Side-chain replacements in a nanobody designed against a Thermofilum SWIM-type domain-containing protein

Target sequence: MRRRDPSRQEVRETLRQAEKLVKDSLETAKTDSLSEAIRQLYQVFPKEQWLERAVTRYLLATVEEQSRHTWLVKGVPELGDKKAYYLVTQVGDKYECSCYNAPFGWTRRKNICTHIAAVMLYKRRRYIDEYISDENNDY

Starting nanobody (VHH, 117 residues): DVQLVESGGGVVQPGGSLRLSCVASGYTDDIIVRGWYRQAPGKEREKVAHIFSTGTVYYADSAKGRFTISRDESKNTVYLQMNSLRPEDTAAYYCRALQWYRDEHYWGQGTLVTVSS

Folding the sequences together gives this model.
Amino acid sequence: MRRRDPSRQEVRETLRQAEKLVKDSLETAKTDSLSEAIRQLYQVFPKEQWLERAVTRYLLATVEEQSRHTWLVKGVPELGDKKAYYLVTQVGDKYECSCYNAPFGWTRRKNICTHIAAVMLYKRRRYIDEYISDENNDY
Amino acid sequence: DVQLVESGGGVVQPGGSLRLSCVASGYTDDIIVRGWYRQAPGKEREKVAHIFSTGTVYYADSAKGRFTISRDESKNTVYLQMNSLRPEDTAAYYCRALQWYRDEHYWGQGTLVTVSS
């Protein structure tokens, strides 16, 4: 079942939550997987407002994994999106999004869209969770 | 590919100290966490500590207060300073790294720590 579109108020509230979460993650050494994923993404792309938008997309549950290397990202009109969904794909070490034909580098290209950033945040959090849980009972 | 090489193990008396080193080489881009694990004879491998690329650290209960994980980014090296060593710290110590973009975990060969009189 498709999740209903968030209201304008829900998006604004989530953006405020994202602003606080980004600030707290960057200013503290919290060890939870989401805070660490936010800090890691900032380390690569040190743009707070861009990161806040990516976190907003993540908190609104817009990212849906389709396969190991493909994700759908639900559009959010209040964040400037014109399409209902965006397709993000990973090809080798690079990510592509259906919103642009511009090349994206995962480490050296700084002009990536926040749809890709939301996918990166989703994936980093999952990998950090898996790494942390590995100490207990997983391969 | 990433290669991890541990060093610094040896034989020490109870109460002694050792500093383990783990040097990473090869394609080390996007290593997001490195950690130390240990395996004593007849026991399962367990995490001792890890450090994320951001500097955030974690310690298992058995290590907290006695061991310190740190890094030197210029040398691609992660350290484990082990103080107040006890016989139950006797184990093979392994370095582990996670490289995000390749979804790869790497292990070193291990370095042996023996704590005995």

The site is largely helical. One side comprises target residues E36, R39, Q40 and Q43, with the loop residue T31 nearby, and initially faces mainly the nanobody's CDR2. The other runs from target K123 through R124, Y127 and I128 to Y131 and receives much of CDR3. Residues are numbered sequentially along each chain, without an antibody numbering scheme. All structures and changes in binding described here come from computation, and none has been measured. Each variant is made from, and compared with, the working design, meaning the best sequence up to that point. Replacements are always in the nanobody.

S53E, in CDR2, is predicted to impair binding severely. The original serine hydrogen-bonds to target Q43 through both its side chain and its backbone, whereas the glutamate variant yields no reliable model of the complex. A longer, charged side chain may be hard to accommodate against the helix here. The starting sequence remains the working design.

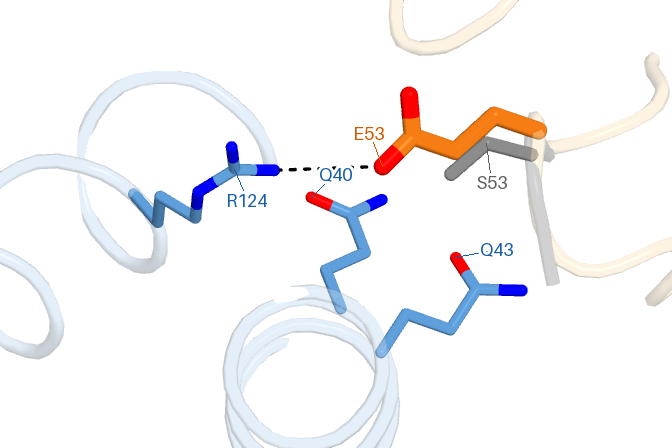
S53E beside target Q40, Q43 and R124, with the old side chain in gray, the new one in orange and the target's residues in blue. Dashes in these pictures mark polar contacts in a single prediction; the description keeps to bonds found in a majority of the models.

V33I, in CDR1, also brings a large predicted loss of binding and is discarded. The valine rests against target Y131, and with isoleucine no binding arrangement can be assigned with confidence. The replacement adds only one carbon, which suggests that there is little spare room beside the tyrosine.

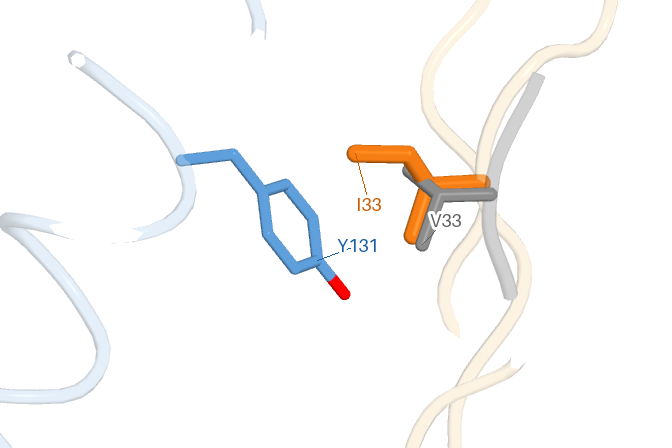
V33I and target Y131.

H50F, in CDR2, is predicted to improve binding. Both the histidine and the phenylalanine lie against target Y131, but the larger, nonpolar ring probably suits this hydrophobic surface better. Elsewhere, nanobody Y37 gains contact with target Y131 and D134, and nanobody I32 with target R124. Nanobody S53 loses its side-chain hydrogen bond to target Q43, and nanobody W100 leaves target Y95. H50F enters the working design.

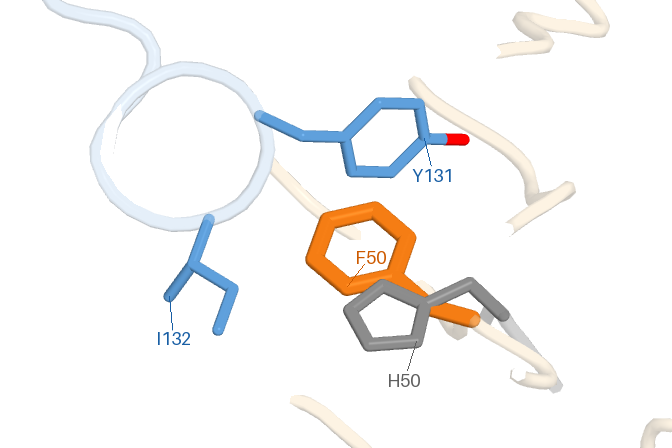
H50F with target Y131 and I132.

With Y58E, in CDR2, binding is predicted to be greatly impaired. The tyrosine only grazes target T31, yet the glutamate variant has no dependable docked structure. So light a contact does not explain so large an effect, and the ring may also support the nanobody's own binding surface. Y58 is retained.

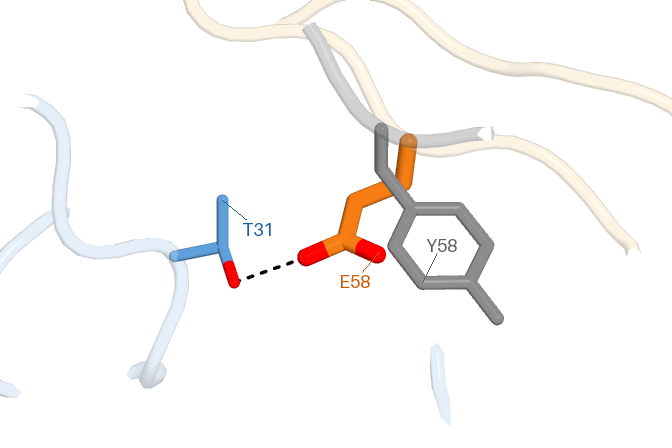
Y58E and target T31.

G35N, in CDR1, leaves predicted binding essentially unchanged. The glycine's backbone hydrogen-bonds to target Y131, whereas the asparagine lies against that residue and the nanobody shifts. Nanobody S53 regains its bond to target Q43, and nanobody Y58 bonds to the backbone of target T31 and meets target I132. In exchange, nanobody I32 loses its backbone bond to target Q40 and its contact with R124, and nanobody Y37 loses its bond to the target Y131 backbone. These changes appear to cancel, and the glycine stays.

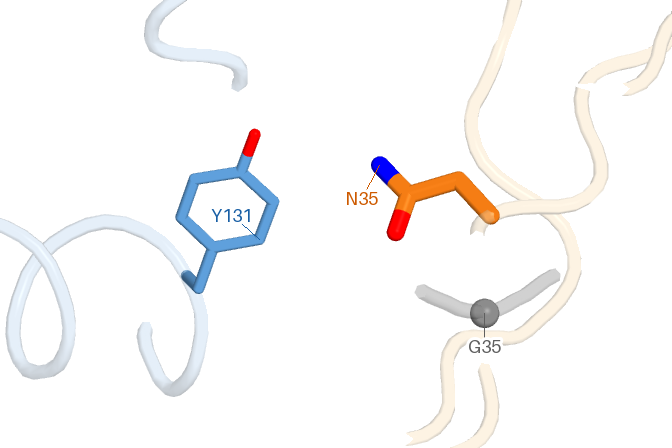
G35N next to target Y131.

T54Q, in CDR2, is predicted to impair binding sharply and is not kept. The threonine hydrogen-bonds to target E36 while nestling against E36, R39 and Q40. The glutamine variant gives no trustworthy complex. Although glutamine can also donate a hydrogen bond, its polar group lies farther from the backbone, so this spot probably calls for the compact shape and well-placed hydroxyl of threonine.

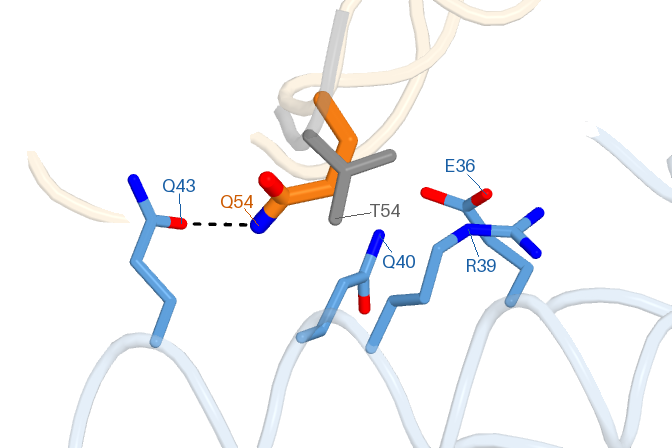
T54Q among target E36, R39, Q40 and Q43.

For D103S, in CDR3, the prediction is improved binding. The aspartate contacts target R68 and Y127, forming a salt bridge with the first and a hydrogen bond with the second. Serine keeps the bond and the contact with Y127 but gives up the salt bridge, and nanobody I32 loses touch with target R124. The contacts alone do not account for the gain. One possibility is that the salt bridge does not repay the cost of stripping water from a carboxylate. D103S joins H50F in the working design.

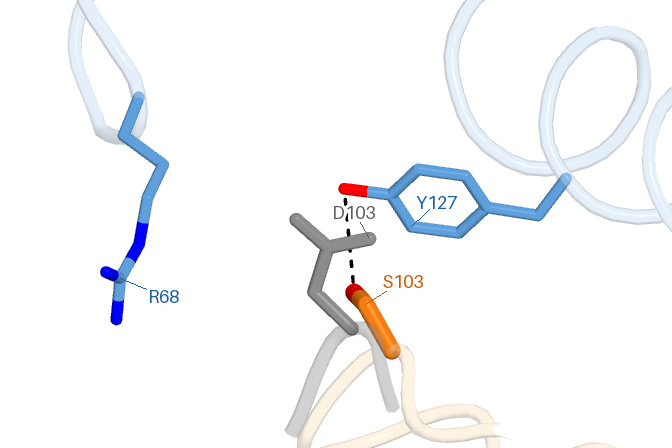
D103S with target R68 and Y127.

Y58S is predicted to impair binding markedly. In the current working design the tyrosine sits against target T31, whereas the serine makes no consistent contact with the target. Nanobody R96 also loses its hydrogen bond to the target Y131 backbone, although the backbone of nanobody Y101 gains one to target Q90. Together with Y58E, this suggests that the position needs the bulk of a ring, which neither polar substitute provides. The tyrosine is again retained.

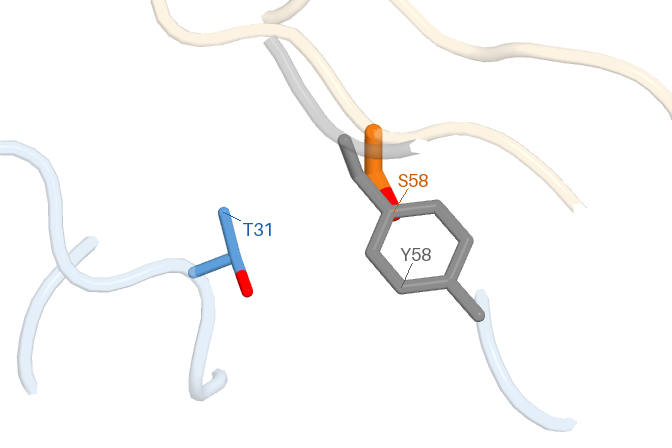
Y58S and target T31.

F50L is predicted to impair binding and is set aside. Leucine touches the same target residues as phenylalanine, Y131 and I132, and the backbone of nanobody R102 even gains a hydrogen bond to target R68. The list of partners therefore does not explain the decline. A flat aromatic ring may simply cover this surface more fully than a branched aliphatic chain.

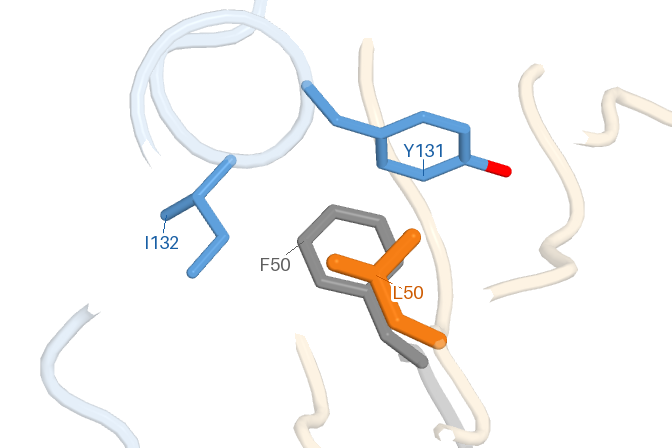
F50L beside target Y131 and I132.

Predicted binding is heavily impaired by F50I. Isoleucine still meets target Y131 but no longer reaches I132, and nanobody Y58 loses its contact with target T31. Branching close to the backbone probably leaves more of the space unfilled. Across the residues tried at position 50, size, flatness and nonpolar character all seem to matter, and phenylalanine stays.

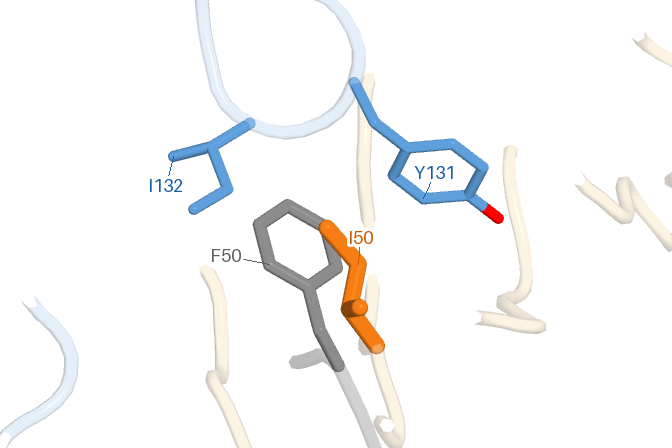
F50I beside target Y131 and I132.

The combination of F52L in CDR2 and L98I in CDR3 is predicted to impair binding severely. In the working design, nanobody F52 bridges the two sides of the site by contacting target E36, I128 and I132, while nanobody L98 lies against target Y127 and Y131. The variant cannot be placed on the target with confidence. Both replacements preserve hydrophobicity, so shape is the likely issue, but their effects cannot be separated. Neither is carried forward.

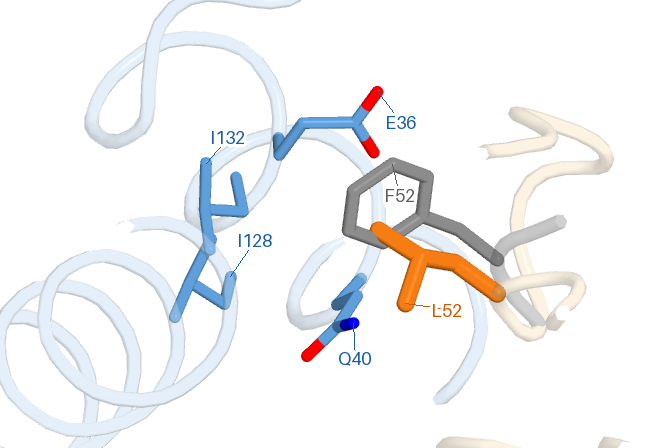
F52L with target E36, Q40, I128 and I132.

F50I together with T54N is predicted to impair binding. As before, I50 contacts target Y131 but not I132. The asparagine abandons the threonine's bond to target E36 and its contacts along that helix, instead lying against target T31 and bonding to its backbone. The nanobody shifts, gaining contacts from its K47 and F52 to target Y131 and from its I32 to target R124. It loses the hydrogen bonds from its I32 to target Q40 and from its G35 and Y37 to target Y131. The penalty is smaller than for F50I alone, perhaps because the new position partly compensates, but the working design is unchanged.

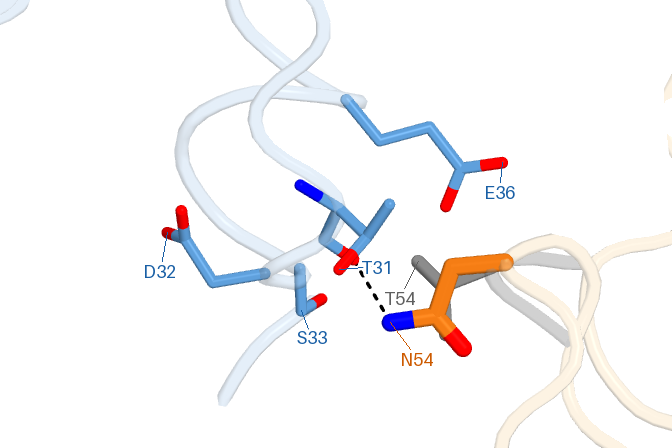
T54N with target T31, D32, S33 and E36, the old binder being laid onto the new pose.

S53I in CDR2, paired with Y101D in CDR3, is predicted to improve binding. At position 53, a backbone hydrogen bond to target Q43 gives way to side-chain packing against target Q40. At position 101, the tyrosine's contact with target G92 and D93 is replaced by glancing contacts with target Q90, Y95 and K123. Nanobody R102 gains a backbone bond to target R68 and nanobody H105 meets target E130, while nanobody S103 loses its bond to target Y127. Isoleucine may fit against Q40 where the charged glutamate of S53E could not, and the aspartate may benefit from the nearby lysine. Neither can be credited individually, and both enter the working design.

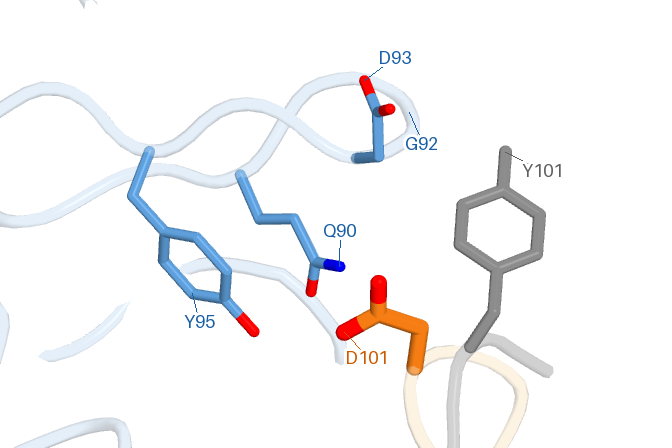
Y101D with target Q90, G92, D93 and Y95.

W100I, in CDR3, is predicted to improve binding and is adopted. The tryptophan lies against target K123, R124 and Y127. Isoleucine keeps these contacts, and its backbone adds a hydrogen bond to K123. Nanobody I32 and L98 both reach target I128 and nanobody T54 contacts target Q43, although nanobody Y37 no longer packs against target Y131. The smaller hydrophobic side chain plausibly lets the loop settle closer to the helix.

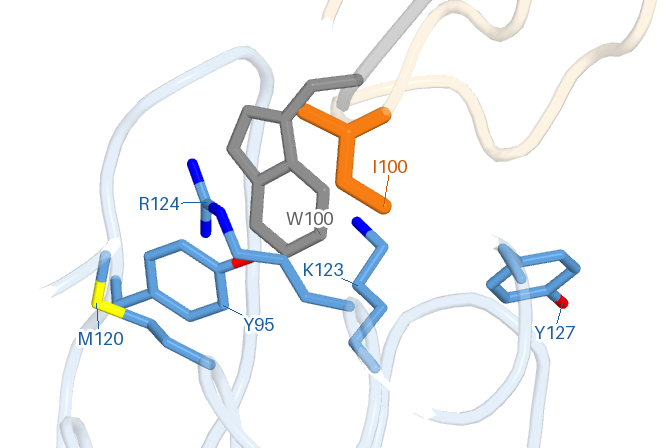
W100I with target Y95, M120, K123, R124 and Y127.

V57I, in CDR2, makes no appreciable difference to predicted binding. Valine and isoleucine each only brush target T31, so the extra carbon probably has little to engage. The valine is kept.

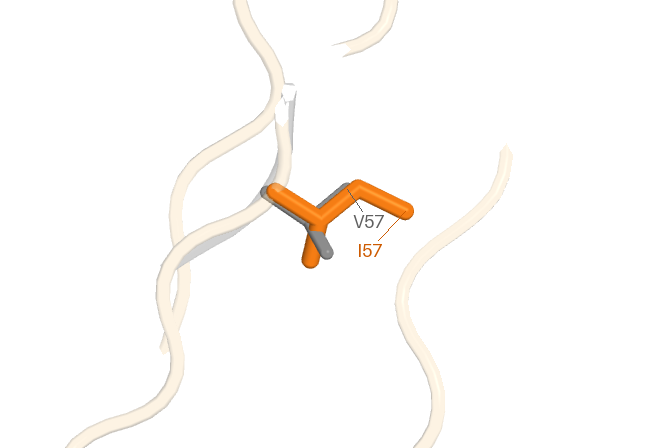
V57I, with no target residue close enough to be drawn.

The best design overall carries H50F, S53I, W100I, Y101D and D103S. It is predicted to bind far better than the starting nanobody, and its interface is modelled with confidence.

Final sequence: DVQLVESGGGVVQPGGSLRLSCVASGYTDDIIVRGWYRQAPGKEREKVAFIFITGTVYYADSAKGRFTISRDESKNTVYLQMNSLRPEDTAAYYCRALQIDRSEHYWGQGTLVTVSS

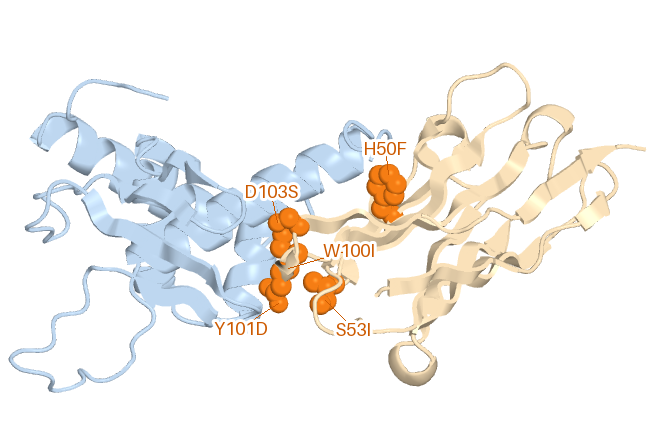
The final complex, with the target in pale blue, the nanobody in pale orange and the side chains that differ from the start as orange spheres.

The predictions favor a binder that closely encloses target Y131 and its hydrophobic neighbors Y127, I128 and I132. In this nanobody that means phenylalanine at position 50, valine at 33, and the original F52 and L98, which are tested only as a pair. Nanobody G35, Y37 and R96 add hydrogen bonds to target Y131, and nanobody R45 and R96 form salt bridges with target D134. On the other side of the site, threonine is preferred at nanobody position 54, where it bonds to target E36, and tyrosine at 58, beside target T31. In CDR3, the predictions favor a moderately sized hydrophobic residue at 100, against target K123, R124 and Y127, and a small neutral one at 103, even at the cost of a salt bridge. Isoleucine at 53 and aspartate at 101 are favored jointly. The changes to avoid are a longer side chain at 33 or 54, glutamate at 53, and loss of the aromatic ring at 50 or 58.